# Mutating a nanobody against a winged helix protein

The surface this nanobody covers is a patchwork of helix and loop, mixing hydrophobic and polar side chains. It belongs to a winged helix DNA-binding protein from Actinomycetota.

Target: MAEWSFLTKHAAVLLCIAQDPGARLRDIAAAVDVTERTAHGIVADLAEGGYVVKKREGRRNSYQIQPHLPLHTPVGRERTIGEVLGVLMDGSTKRRSQRRA

Starting nanobody: QVQLVESGGGLVQAGGTLKLSCAASGSISYIQTMAWYRQAPGKQRELVASITGNGRIDYADSVKGRFTISKDNAENTLYLRMNSLKPEDTAVYYCKADILGPYGIEPYWGQGTQVTVSS

Folding the sequences together gives this model.
Amino acid sequence: MAEWSFLTKHAAVLLCIAQDPGARLRDIAAAVDVTERTAHGIVADLAEGGYVVKKREGRRNSYQIQPHLPLHTPVGRERTIGEVLGVLMDGSTKRRSQRRA
Amino acid sequence: QVQLVESGGGLVQAGGTLKLSCAASGSISYIQTMAWYRQAPGKQRELVASITGNGRIDYADSVKGRFTISKDNAENTLYLRMNSLKPEDTAVYYCKADILGPYGIEPYWGQGTQVTVSS
Repeated sequence: MAEWSFLTKHAAVLLCIAQDPGARLRDIAAAVDVTERTAHGIVADLAEGGYVVKKREGRRNSYQIQPHLPLHTPVGRERTIGEVLGVLMDGSTKRRSQRRA
Repeated sequence: QVQLVESGGGLVQAGGTLKLSCAASGSISYIQTMAWYRQAPGKQRELVASITGNGRIDYADSVKGRFTISKDNAENTLYLRMNSLKPEDTAVYYCKADILGPYGIEPYWGQGTQVTVSS
């Protein structure tokens, strides 16, 4: 049984897609610890909101994220999902100078 | 902003081996996909191999089993080891990176490196 997390499952799925636009639903489901049915629903929510655009590339689905779209927040300055995803993934590279510029 | 520099091209005999490198530099947030493309004279540019940020690899059928793509995430460097080279592999090889930015995914291309395979 999953405990609480700072990120919603929707955010976690979006992060998976940012790391591999061609990820299969089964891979997404495994990575975020949900069923394939739940992952499908989350991807559908993201697509309905415009945050991903589903495309077919050869034999596989591809999900194009839309980094320019805002991450809604009731406090502080609103950031784009591109900014937020960049911060969350930046820790895997050694070139992190200027990430706040 | 972001620069891609290819190296390692040259003239090689059929059956030979070359290793291409592509170093990415500049203001790099996250490289979503890196790829090698090639363009022979009079032909359209074609995908050779690609690798995603989390390591998923794809190859064109014409190079499967002969070419190996890899990357060094710490150095933001993409490699292509080309074995069993054939004259039909002769082309300019281009590195491409799709980089996630705050407002979009931006494609970047290198200048290309010539590979010539003699019979």

Every structure and binding outcome here is computed, and none is measured. Numbering runs sequentially along each chain, without an antibody scheme. Mutations are always in the nanobody, whose binding loops are CDR1, CDR2 and CDR3. Each candidate is compared with the parent, the best design so far, which stays in place unless bettered.

## G53N, N54G and P102L

What happens when two CDR2 neighbors trade identities and CDR3 takes a leucine?

Result: Predicted binding is greatly reduced. The parent's Asn54 forms a backbone hydrogen bond with target Gln19, which Gly53 only grazes. Its Pro102 hydrogen-bonds through the backbone to target Thr80 and rests against Glu83. The candidate has no reliable pose, and the mutations cannot be separated.

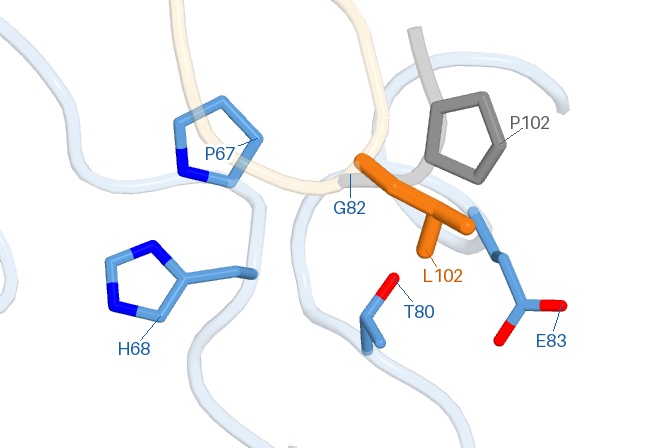
P102L overlaid on the parent's pose near target Thr80 and Glu83, with the old side chain gray, the new orange and target residues blue. Dashes in these pictures mark polar contacts in a single prediction; the discussion ignores those that don't recur across predictions.

## T52I, Y103Q and I105F

How do two more hydrophobic residues and a new glutamine fare?

Result: Predicted binding falls sharply, leaving no trustworthy pose. The parent's Thr52 lies against target Asp20 and its Tyr103 against Thr80, while Ile105 brushes Ile65 and Pro67. Isoleucine may suit an acidic neighbor poorly, or the tyrosine ring may be missed.

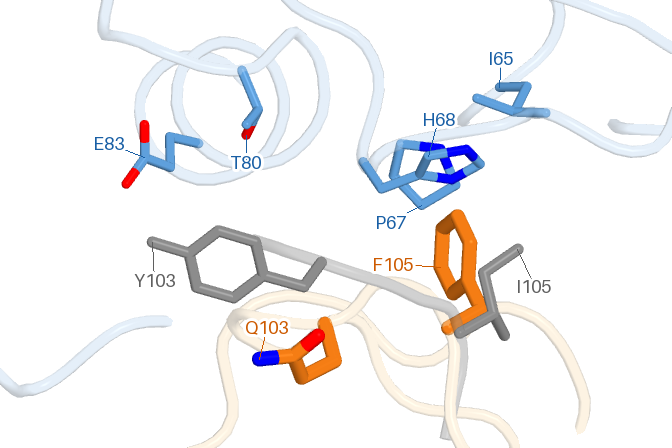
I105F and Y103Q with target Ile65, Pro67 and Thr80.

## T52N, R56H and P102N

Do polar replacements suit CDR2 and CDR3?

Result: Predicted binding is greatly reduced. The parent's Arg56 forms a salt bridge with target Asp20, beside Thr52. Histidine, shorter and mostly neutral, is unlikely to reproduce it, but Pro102 is also gone and the placement is too uncertain to assign blame.

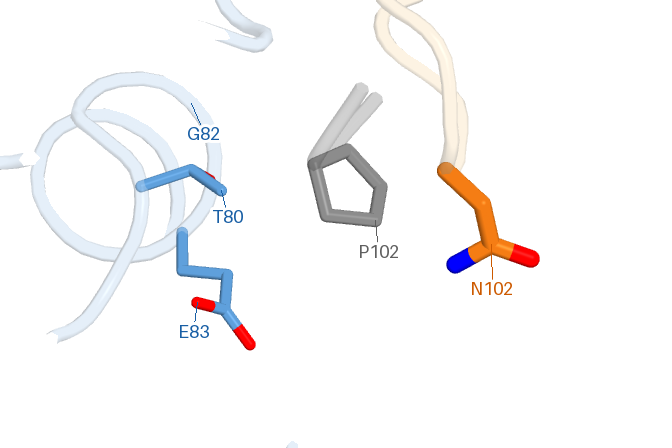
P102N overlaid on the parent's pose near target Thr80 and Glu83.

## P102Q, Y103G and G104V

What follows from rewriting three consecutive CDR3 residues?

Result: A large reduction in predicted binding, with no dependable pose. The parent's Pro102 and Tyr103 meet target Thr80, and Gly104 skims Pro67. Moving glycine and removing proline changes which backbone angles are accessible, which could reshape the loop.

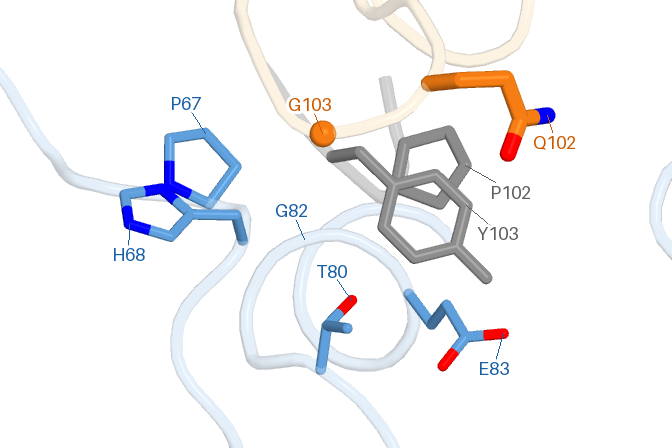
Y103G and P102Q overlaid on the parent's pose near target His68, Thr80 and Glu83.

## Y30M

Can methionine stand in for this CDR1 tyrosine?

Result: Predicted binding drops steeply. The parent's Tyr30 lies against target Gln19 and Met89, whereas the candidate finds no convincing pose. Methionine is hydrophobic but flexible, so the flat, rigid ring probably matters.

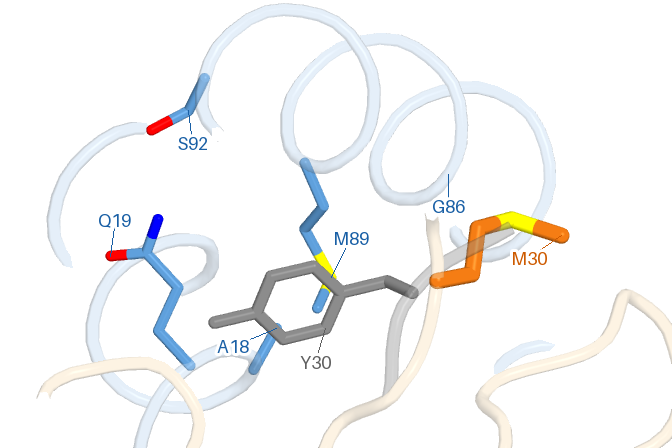
Y30M with target Gln19 and Met89.

## M34V

What does a smaller, branched residue do at position 34?

Result: Predicted binding is essentially unchanged. Neither methionine nor valine makes lasting contact with the target from this CDR1 position, which may explain the indifference. The parent keeps Met34.

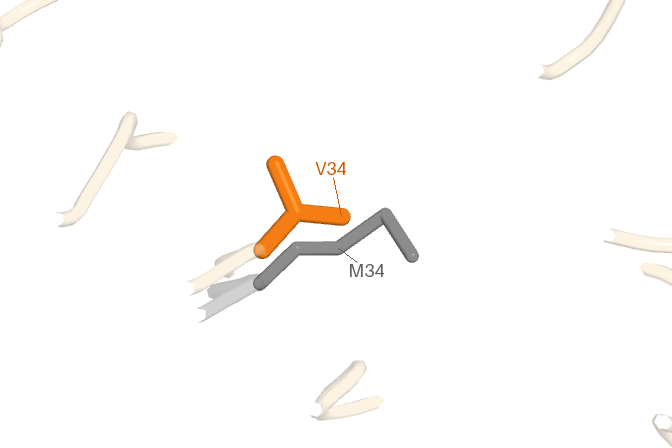
M34V, with no target residue close enough to draw.

## Q32N

Does shortening a CDR1 amide by one carbon matter?

Result: Predicted binding is greatly reduced, and the pose becomes unreliable. The parent's Gln32 hydrogen-bonds to the backbone of target Ala18 and sits against Pro21. Asparagine offers the same amide but probably lacks the reach.

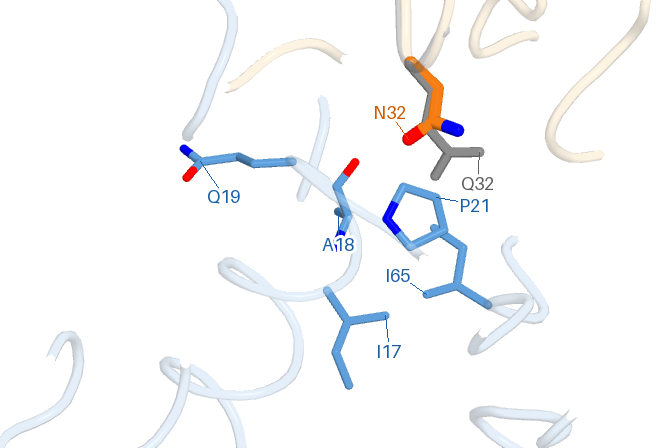
Q32N overlaid on the parent's pose near target Ala18 and Pro21.

## Y30I, P102K and Y103L

What if two tyrosines become aliphatic and a proline becomes lysine?

Result: Predicted binding is far weaker. The rings that met target Met89 and Thr80 are gone. Lysine might in principle pair with target Glu83, but no credible pose supports that.

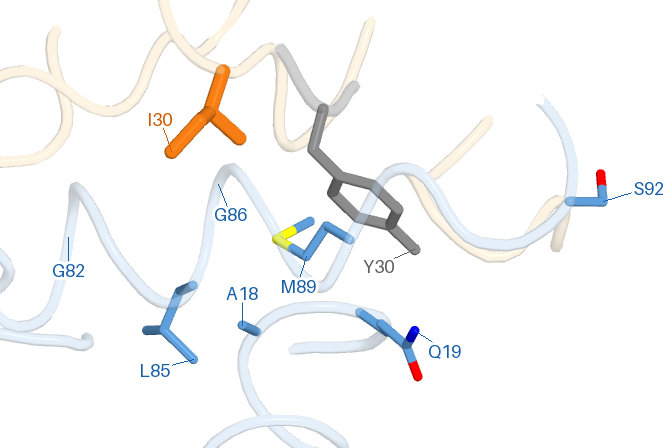
Y30I with target Gln19, Leu85 and Met89.

## G26V, R56M and L100F

How does a hydrophobic mutation in each loop fare?

Result: Predicted binding is heavily reduced, without a reliable pose. The parent's Gly26 makes no steady contact. Methionine cannot keep the salt bridge to target Asp20, and phenylalanine may crowd the spot where Leu100 meets target Pro67 and Leu85.

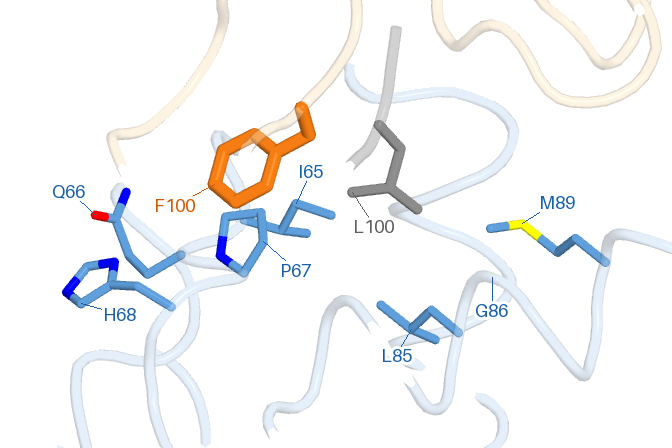
L100F overlaid on the parent's pose near target Pro67 and Leu85.

## L100I

What does moving a side-chain branch do in CDR3?

Result: Predicted binding is improved. Leu100 lay against target Pro67 and Leu85, while Ile100 meets Ala18 and Ile65. Size is conserved, so branching nearer the backbone likely fits this hydrophobic patch better. L100I joins the parent.

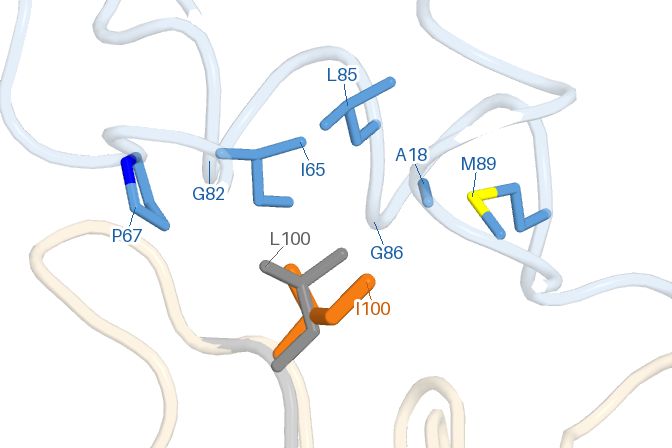
L100I with target Ala18, Ile65, Pro67 and Leu85.

## Y30F, T33I and I57T

What comes of removing hydroxyls from CDR1 and adding one to CDR2?

Result: Predicted binding holds about steady. Phe30 keeps target Gln19 and Met89 and adds Ala18 and Leu85, suggesting that the ring matters more than the hydroxyl. Ile33 grazes target Pro21, and position 57 stays out of contact. Ile100 regains target Pro67, but Asn54 and Ile105 lose some packing. None of these mutations is kept.

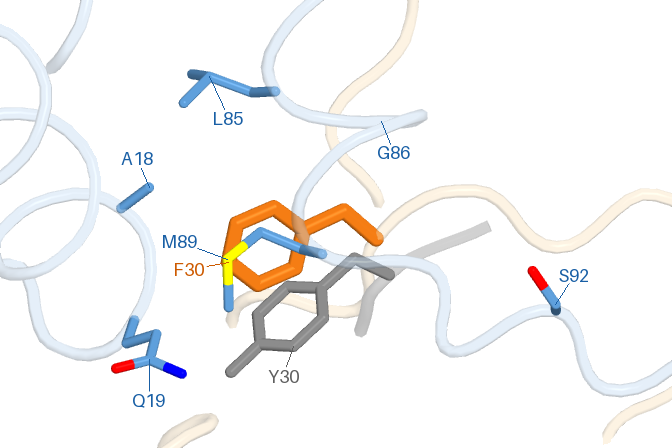
Y30F with target Ala18, Gln19, Leu85 and Met89.

## Y30F, T52I and Y103R

How does phenylalanine fare with different companions?

Result: Predicted binding is greatly reduced, with no dependable pose. Since Y30F was just tolerated, suspicion falls on replacing Thr52 beside target Asp20, Tyr103 beside target Thr80, or both.

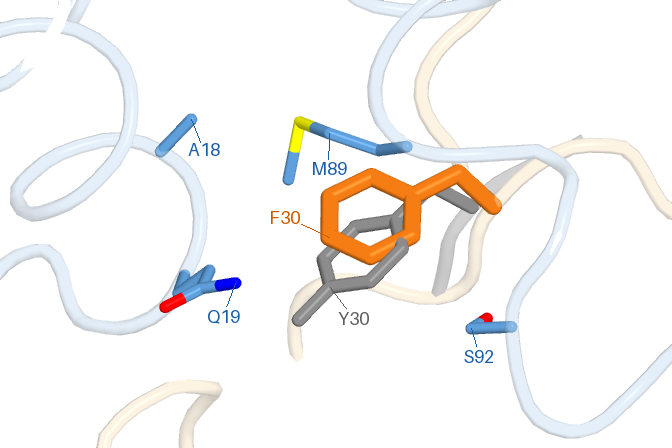
Y30F overlaid on the parent's pose near target Gln19 and Met89.

## S27Q, G101S and Y103Q

What do two glutamines and a serine bring?

Result: Predicted binding falls a long way, and the placement is uncertain. The parent's Ser27 has no steady contact, and Gly101 skims target Pro67 and Gly82. A side chain there could disturb CDR3, as could losing Tyr103 against target Thr80.

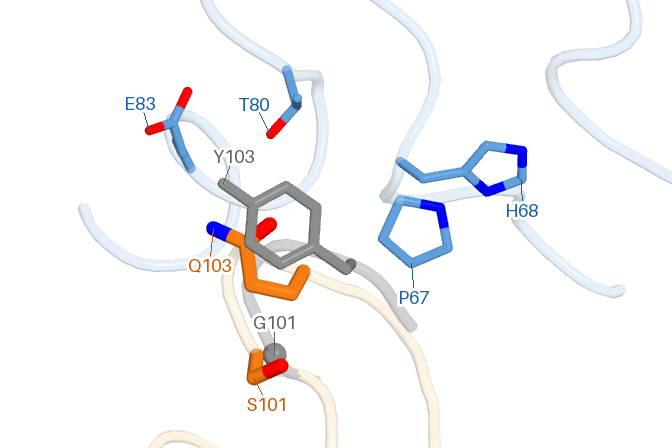
Y103Q and G101S with target Pro67, His68 and Thr80.

## R56L, P102F and Y103W

Do leucine and two large aromatics suit this interface?

Result: Predicted binding is greatly reduced, with no credible pose. Leucine removes a positive charge near target Arg60 but also the salt bridge to Asp20. The larger rings may additionally fit poorly by target Thr80 and Glu83.

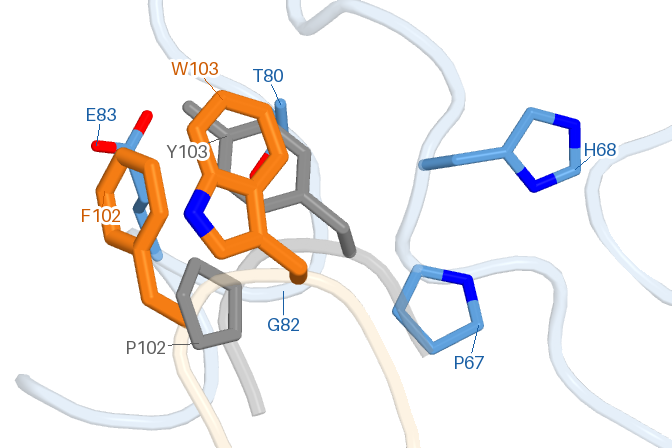
P102F and Y103W overlaid on the parent's pose near target Thr80 and Glu83.

## S29N, N54G and G104S

What happens with a modest mutation in each loop?

Result: Predicted binding improves. Ser29 only brushed target Asp90, but Asn29 hydrogen-bonds to the backbone of Gly82, a plausible contributor. Gly54 gives up packing against target Gln19 and Asp20 yet keeps the backbone bond to Gln19, which needs no side chain. Ser104 still grazes target Pro67, and Ile100 now packs there. All three mutations enter the parent.

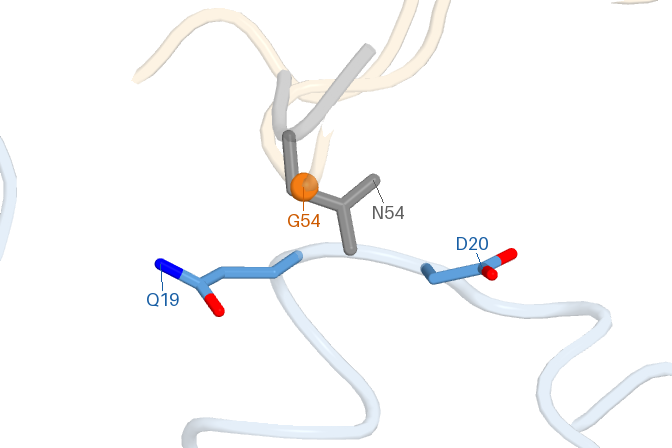
N54G with target Gln19 and Asp20.

## T33I, G53A and I57T

What do T33I and I57T do alongside a new alanine?

Result: Predicted binding is improved, and all three are kept. Ile33 rests on target Pro21, where threonine made no steady contact. Ala53 retains glycine's backbone bond to target Gln19 and adds packing against it, while Thr57 remains out of contact. Gln32 gains a bond to the backbone of target Ile17, and Tyr30 shifts from Gln19 to Ala18. A snugger fit may explain the gain, but the parent has changed since T33I and I57T last appeared, so G53A cannot take sole credit.

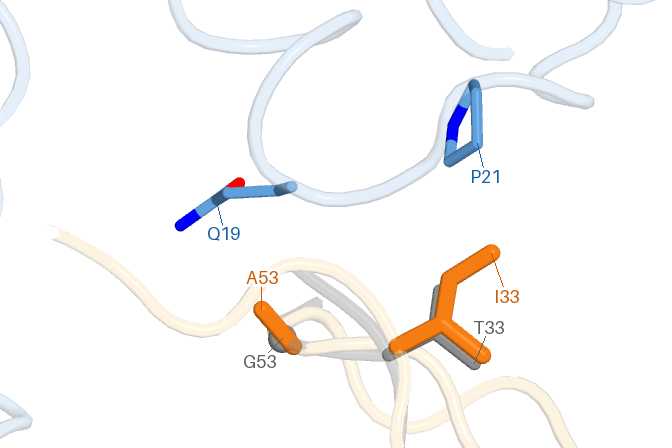
G53A and T33I with target Gln19 and Pro21.

## What the target wants

The best design carries S29N, T33I, G53A, N54G, I57T, L100I and G104S. Its modelled interface is confident, and its predicted binding is greatly improved over the start.

Final nanobody: QVQLVESGGGLVQAGGTLKLSCAASGSINYIQIMAWYRQAPGKQRELVASITAGGRTDYADSVKGRFTISKDNAENTLYLRMNSLKPEDTAVYYCKADIIGPYSIEPYWGQGTQVTVSS

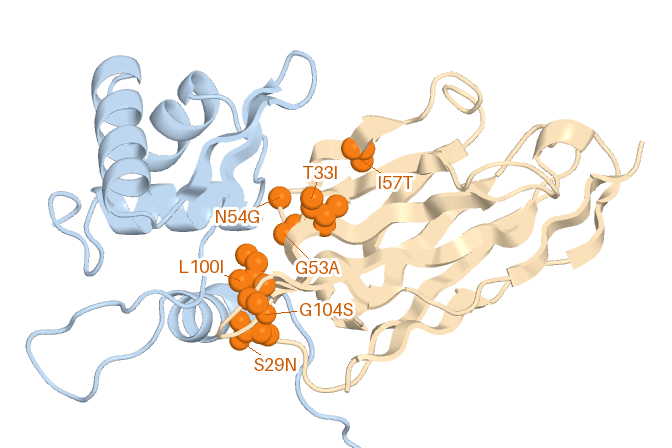
The final complex, with the target pale blue, the nanobody pale orange and mutated side chains as orange spheres.

Single mutations give the clearest lessons. The predictions favor an aromatic ring at nanobody position 30 against target Met89, glutamine at 32 to reach the backbone of target Ala18, and isoleucine at 100 on the patch around target Pro67 and Leu85.

From grouped mutations, they favor asparagine at 29 bonding to target Gly82, isoleucine at 33 on target Pro21, and small residues at 53 and 54 whose backbones bond to target Gln19.

They also favor keeping Thr52 and the positive Arg56 at target Asp20, and Pro102 and Tyr103 at target Thr80. Every candidate replacing any of these fares far worse, though none was mutated alone. The changes to avoid, by these predictions, are shortening Gln32, removing the ring at 30, giving up the salt bridge and rebuilding the tip of CDR3.